Client: The target is a MoaF-like domain-containing protein from Enterococcaceae: MKSNPFEGKSAEIKFDSGLQFRIDFLPDNQLRWTSIREEDAGATDVESIHFEEYPGGIYSIDWVEESGLCVSYTVDVPNNYVKSFMTFTDENYRGGRRPFTHEGPFHFITENS

The starting design is a 67-residue minibinder: GEYFARERKLKTASGKDITVLNIYRRDDDTDEKTLAYMFVFDEDGKLLLSTDSPSEAVVLLNFILNQ

Computed backbone of the complex, before any changes:
Amino acid sequence: MKSNPFEGKSAEIKFDSGLQFRIDFLPDNQLRWTSIREEDAGATDVESIHFEEYPGGIYSIDWVEESGLCVSYTVDVPNNYVKSFMTFTDENYRGGRRPFTHEGPFHFITENS
Amino acid sequence: GEYFARERKLKTASGKDITVLNIYRRDDDTDEKTLAYMFVFDEDGKLLLSTDSPSEAVVLLNFILNQ
Repeated sequence: MKSNPFEGKSAEIKFDSGLQFRIDFLPDNQLRWTSIREEDAGATDVESIHFEEYPGGIYSIDWVEESGLCVSYTVDVPNNYVKSFMTFTDENYRGGRRPFTHEGPFHFITENS
Repeated sequence: GEYFARERKLKTASGKDITVLNIYRRDDDTDEKTLAYMFVFDEDGKLLLSTDSPSEAVVLLNFILNQ
């Protein structure tokens, strides 16, 4: 299993939905996300991710959470941007899964120096 | 671990009042505090959200706040 080039780095995401996260890229194809906006600060978990690199500095980062929530990030590193597609349980939607998308700035951070 | 509560009164995008009750757990070994449960109530005290999933808490509270 190939290590990903984000390992050991952290990033901050500010989605246009109002959600804000710190992402810590961990060994063994894991990440920790932590909500940093005030309303739910401290919400956090560790995820096992599928990581794929594409031409032009584009990456996909995908995972399924313990609750069954599915998340797919498309990260455009040269443009400091991320788009997210996710689904979560909602019986009123096709297949019992409500889709949700949001997007926003993505920046690696260096505050650990 | 030790549990403690934090209560916030917030307004949705349309101006409705809600109460968010966050229950945190402190790790006995590291003293780290993480969100263990979230409950959200409308202004009449009706339960809008009850979850022990951090991801559900973040996503569903966001839907409520954007109402």

Where does it sit?

Consultant: All structures and binding effects here are computed, not measured. The binder's helix lies across the target's nonpolar strand residues Leu19, Phe21, Trp33, Phe88 and Phe100. Its strands meet the target's Arg37 to Thr44 stretch, which includes an acidic loop.

Client: Does R8L/L35F/L60I reduce binding to the target?

Consultant: Yes, it reduces predicted binding. On the binder's first strand, Leu8 rests against target Glu39, but on the third, Phe35 loses leucine's contact with target Ala43. In the helix, Ile60 still meets target Phe88. Packing also thins elsewhere along the helix, which may contribute.

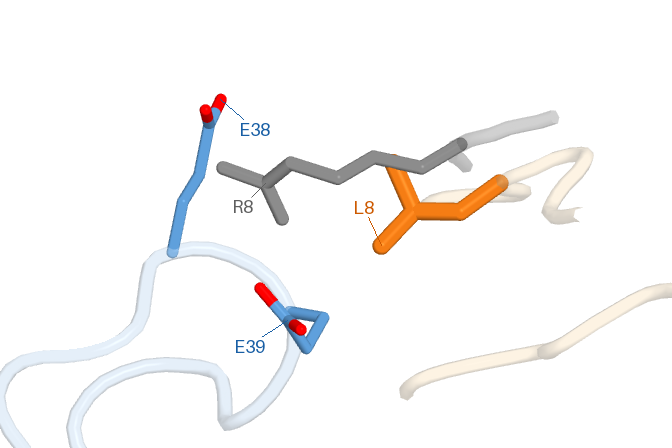
R8L beside target Glu38 and Glu39, with the old side chain gray, the new one orange and target residues blue. Each close-up shows one of several predicted models, with close polar atoms joined by dashes; the text goes by what most predictions agree on, which may be fewer bonds.

Client: What is the expected affinity change for R8L/V58I/F63E?

Consultant: A decrease. In the binder's helix, Ile58 keeps valine's contacts and adds target Ala43. Binder Glu63 forms a salt bridge with target Arg98 but gives up packing against Phe88 and Phe100, plausibly a poor trade.

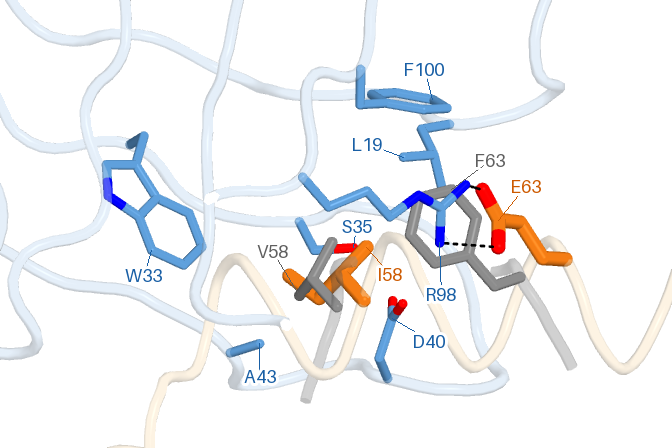
V58I/F63E with target Leu19, Trp33, Arg98 and Phe100.

Client: Is R8K/S53L/P54M going to bind worse?

Consultant: No, about equally, as modelled. Binder Lys8 pairs with target Glu38, and the binder's loop residue Leu53 meets target Glu66 and Ser67, while Met54 loses proline's contact with target Thr44. These may cancel out. The starting design remains the running best.

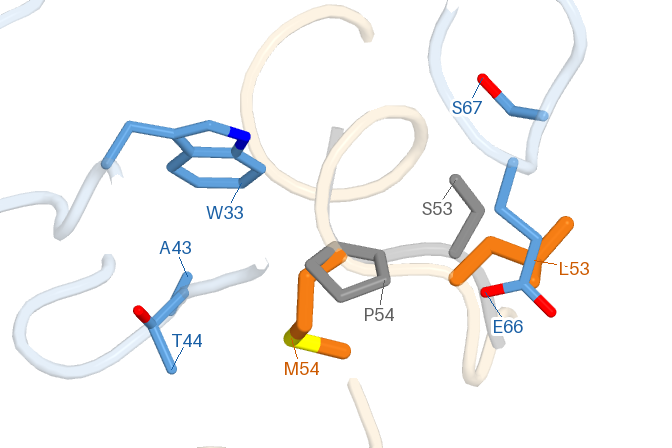
P54M/S53L with target Trp33, Thr44, Glu66 and Ser67.

Client: Does N62H reduce binding?

Consultant: No, predicted binding holds. Binder Asn62 hydrogen-bonds to target Arg37 and the Ser17 backbone. Histidine drops those bonds but lies against target Ser17, Leu19 and Phe100, which seems to compensate. It is not kept.

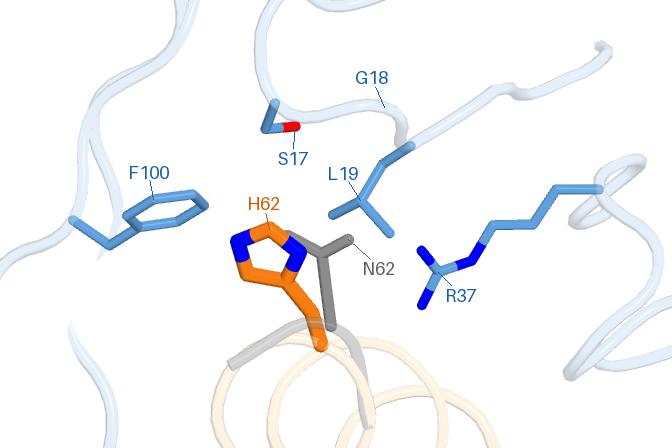
N62H with target Ser17, Leu19, Arg37 and Phe100.

Client: What affinity change is expected for R8N/L35S/F63V?

Consultant: A large decrease. Binder Asn8 stays peripheral, and Ser35 still reaches target Ala43. Binder Val63 only grazes target Arg98 and loses Phe88 and Phe100, so it is probably too short for that aromatic patch.

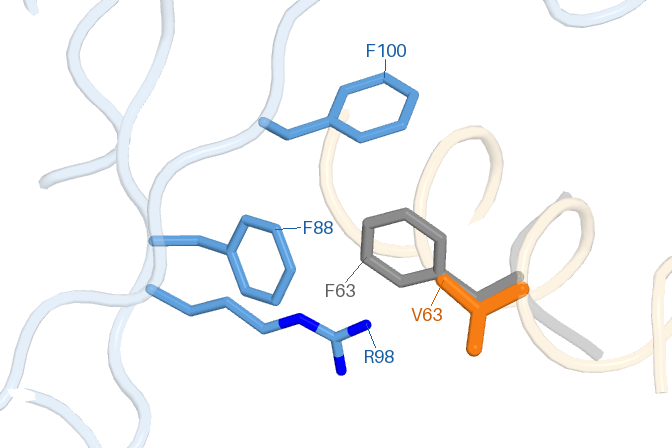
F63V with target Phe88, Arg98 and Phe100.

Client: Is Y24L/N62Q/L65K going to bind worse?

Consultant: No, it is predicted to bind better, and becomes the running best. Binder Lys65 turns simple packing on target Glu39 into a salt bridge, despite the target's positive Arg37 nearby. Binder Gln62 preserves asparagine's hydrogen bonds, while Leu24 loses tyrosine's bond to the target's Ala41 backbone. Binder Arg8 also pairs with target Glu38. Matching the acidic loop's charge may explain the gain, though no replacement is isolated.

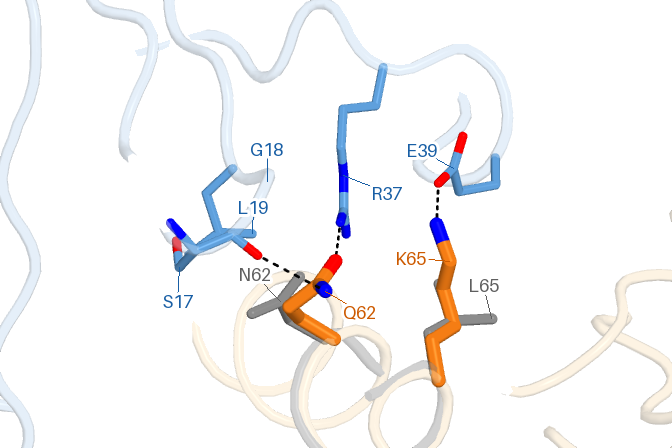
N62Q/L65K with target Ser17, Leu19, Arg37 and Glu39.

Client: Does S53G reduce binding?

Consultant: Yes, sharply, in the prediction. Binder Ser53 only brushes target Ser67, yet the variant has no reliable placement. The contacts don't explain this; glycine may loosen the loop leading into the helix.

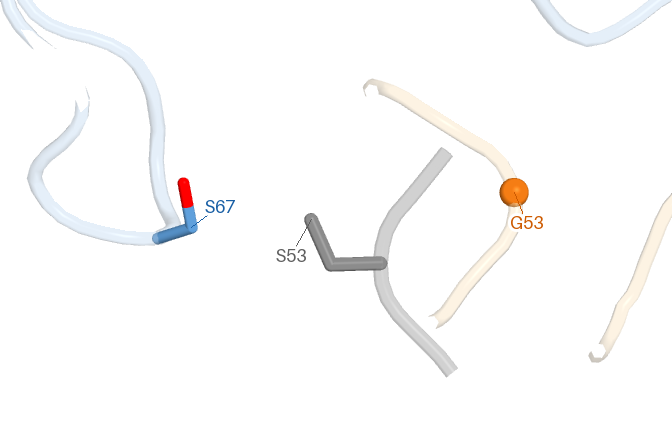
S53G near target Ser67, with the variant laid onto the earlier design's pose.

Client: What is the expected affinity change for G1S/F63L/N66Q?

Consultant: An increase, and all three carry forward. Binder Leu63 keeps target Phe88 and Phe100 while letting go of Arg98, so a ring appears unnecessary. Binder Ser1 makes no lasting contact, and Gln66 skims target Ser17. Binder Leu35 also gains a backbone-to-backbone hydrogen bond with target Gly42. The credit can't be divided.

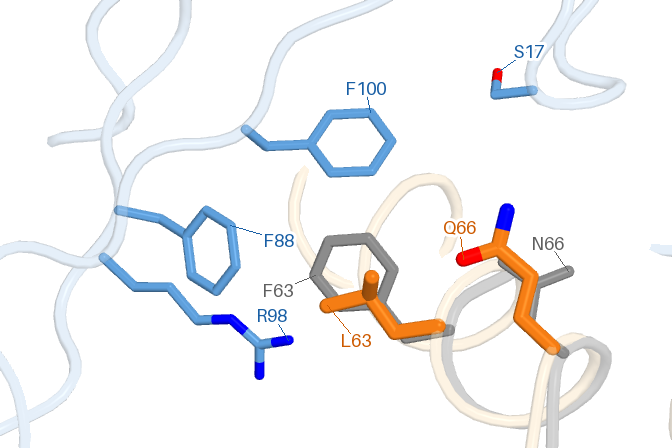
F63L/N66Q with target Ser17, Phe88, Arg98 and Phe100.

Client: Is N22Y/L24F/V58E going to bind worse?

Consultant: Yes, far worse by prediction, with no dependable pose. On the binder's second strand, Asn22 bonds to the target's Glu39 backbone and Leu24 is marginal. Binder Val58 sits against target Phe21, Trp33 and Asp40, so glutamate there would likely bury a charge beside another acid.

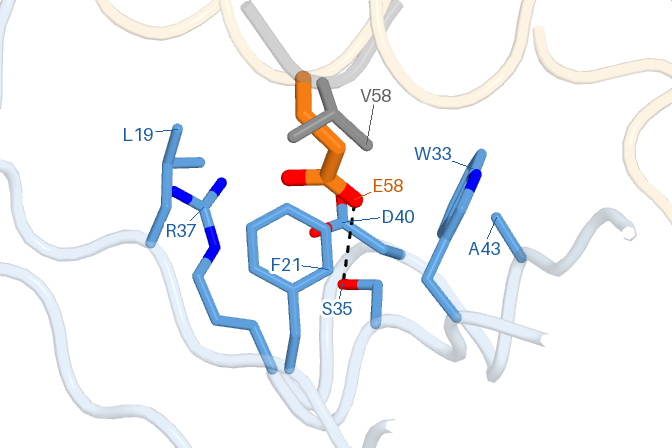
V58E with target Phe21, Trp33 and Asp40.

Client: Does R8G/L35I/E56V reduce binding?

Consultant: Yes, predicted binding falls steeply, and the new contacts are uncertain. Glycine cannot keep binder Arg8's salt bridge to target Glu38. The other replacements might disturb binder Leu35 against target Gly42 and Ala43, and binder Glu56 against target Ser67.

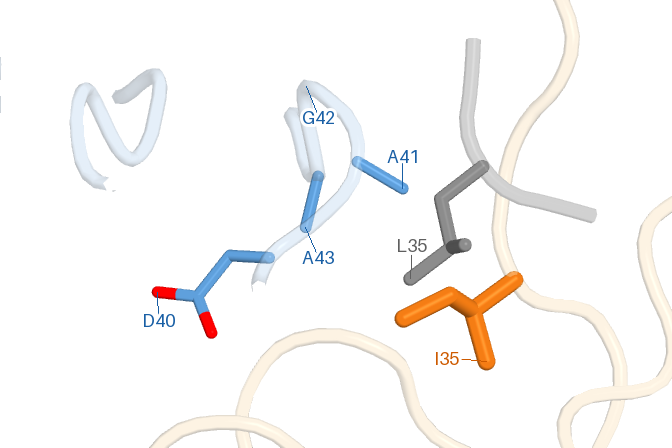
L35I with target Ala41, Gly42 and Ala43.

Client: What affinity change is expected for P54M/V58K/K65H?

Consultant: A large decrease, without a trustworthy pose. Binder Lys58 would bring charge against target Phe21 and Trp33, and binder His65 would probably forfeit the salt bridge to target Glu39. P54M, seen earlier in a neutral design, is a weaker suspect.

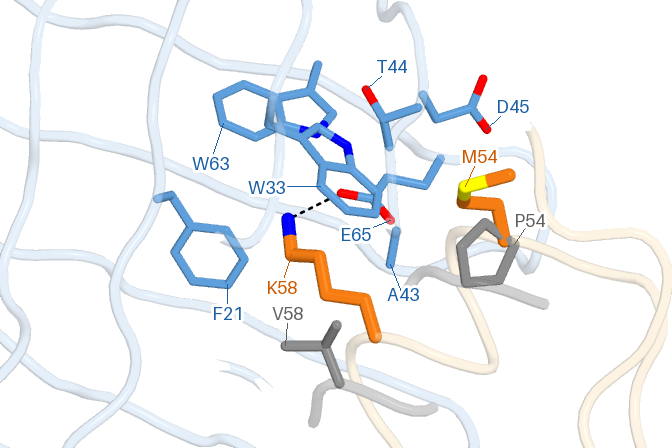
V58K/P54M with target Phe21, Trp33 and Ala43.

Client: Is N22K/L35F/S55W going to bind worse?

Consultant: Yes, far worse, as computed. Binder Trp55 trades serine's hydrogen bonds to target Glu65 and Ser67 for broad packing that includes Phe21, Trp33 and Met86. But the binder shifts, and its Lys22 and Phe35 lose hold of the target loop, while its Arg8 loses the salt bridge. The bulky ring may pry it out of position.

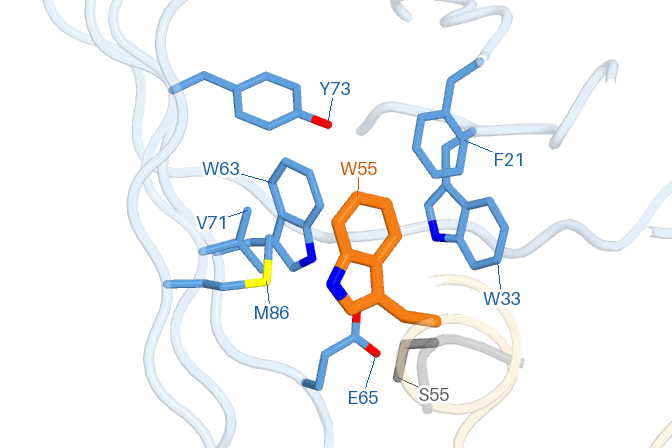
S55W with target Phe21, Trp33, Glu65 and Met86.

Client: Does S55G reduce binding?

Consultant: No, it increases predicted binding, giving a new running best. Binder Gly55 sheds serine's hydrogen bonds and only lightly touches target Trp33, Glu65 and Leu69. Contacts alone don't explain the gain; perhaps the helix seats more easily without a side chain here.

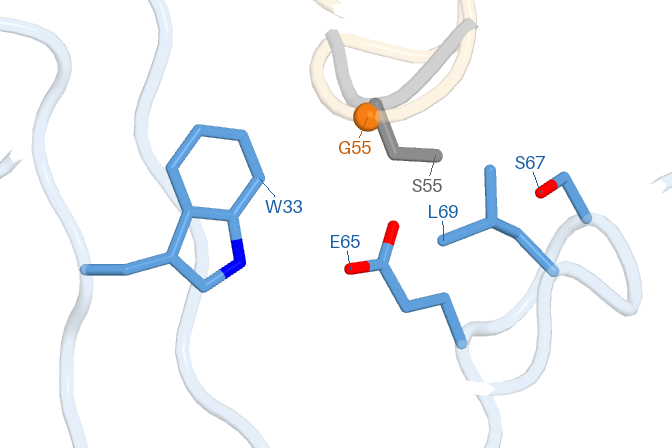
S55G with target Trp33, Glu65, Ser67 and Leu69.

Client: What is the expected affinity change for P54L/V58A/L61Y?

Consultant: A large decrease, with no convincing placement. In the running best, binder Pro54 meets target Trp33, Ala43 and Thr44, binder Val58 meets target Phe21 and Asp40, and binder Leu61 meets target Glu39. Alanine may underfill its site while the larger replacements crowd theirs.

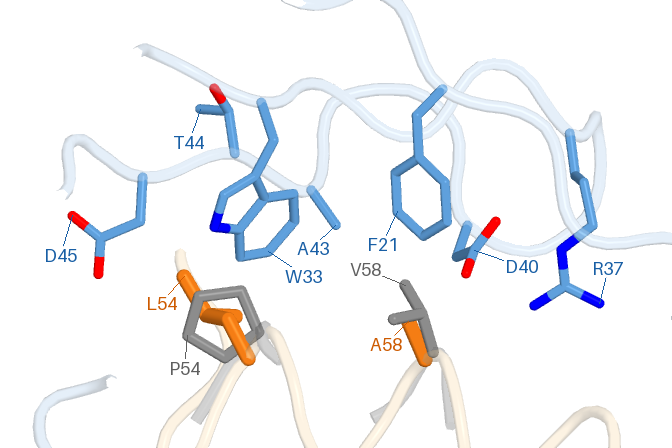
P54L/V58A with target Phe21, Trp33, Asp40 and Thr44.

Client: Is Q62N going to bind worse?

Consultant: No, about equally in the prediction. Either amide hydrogen-bonds to target Arg37 and the Ser17 backbone and touches Leu19, so length seems to matter little. The binder keeps Gln62.

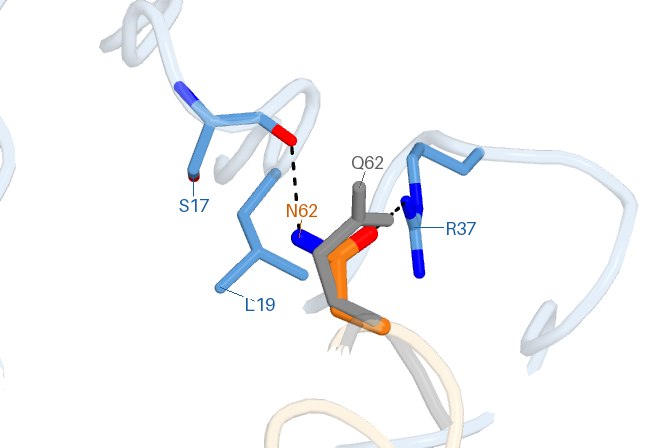
Q62N with target Ser17, Leu19 and Arg37.

Client: Does L24I/L35R/L60Q reduce binding?

Consultant: Yes, modelled binding drops greatly, and the binder moves. Its Ile24 stays marginal, its Arg35 loses the backbone bond to target Gly42, and its Gln60 leaves target Phe88. Polar side chains probably serve poorly where those two leucines pack.

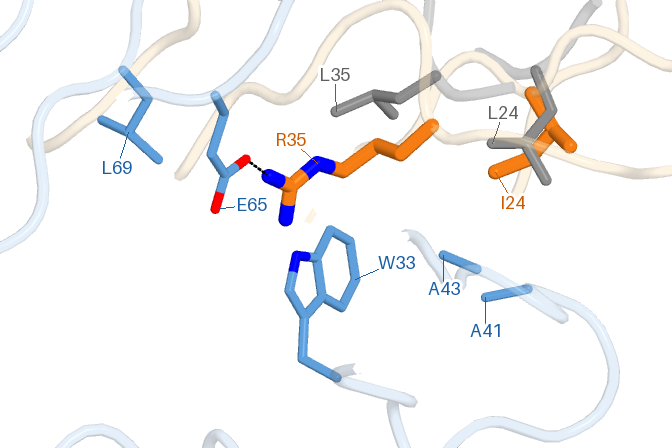
L35R/L24I with target Trp33, Ala41 and Ala43, the old binder laid onto the new pose.

Client: What affinity change is expected for V20K/T34E/V58S?

Consultant: A large decrease. On the binder's strands, Lys20 gains a bond to the target's Glu39 backbone and Glu34 still meets target Thr44, but binder Arg8 and Asn22 lose their bonds to the loop's backbone. Binder Ser58 merely grazes target Phe21 and Asp40, again suggesting that this site needs nonpolar bulk.

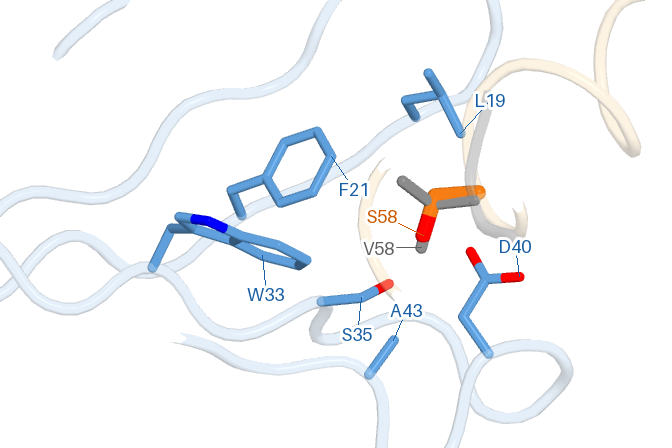
V58S with target Leu19, Phe21, Trp33 and Asp40.

Client: Which design comes out best overall?

Consultant: The one carrying G1S/Y24L/S55G/N62Q/F63L/L65K/N66Q, predicted to bind far better than the start, with a confidently modelled interface: SEYFARERKLKTASGKDITVLNILRRDDDTDEKTLAYMFVFDEDGKLLLSTDSPGEAVVLLQLIKQQ

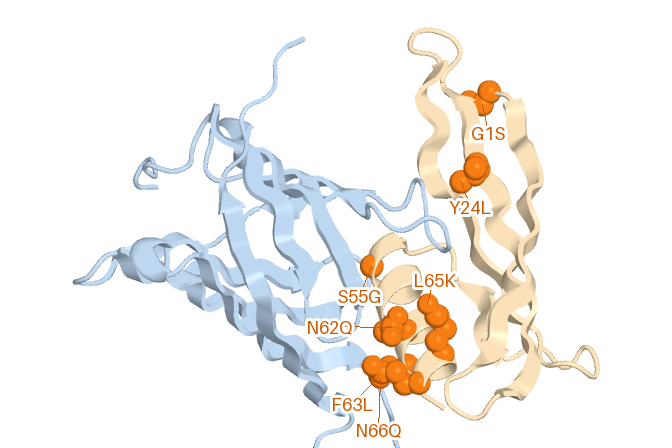
The final complex, with the target pale blue, the binder pale orange and side chains that differ from the start as orange spheres.

Client: What does this target want from a binder?

Consultant: The predictions favor a nonpolar helix face: binder Pro54 against target Trp33, Val58 against target Phe21, and Val59, Leu60 and Leu63 around target Phe88. At the binder's position 55 they favor glycine, and at 62 either amide or histidine serves.

Along the target's acidic loop, they favor positive side chains at binder positions 8 and 65, with binder Asn22 and Leu35 bonding to the loop's backbone.

They disfavor glycine at binder position 53. Designs with charged or smaller residues at 58, valine or glutamate at 63, tryptophan at 55, or a replacement of Leu35 also fare worse, although that evidence comes from combined replacements.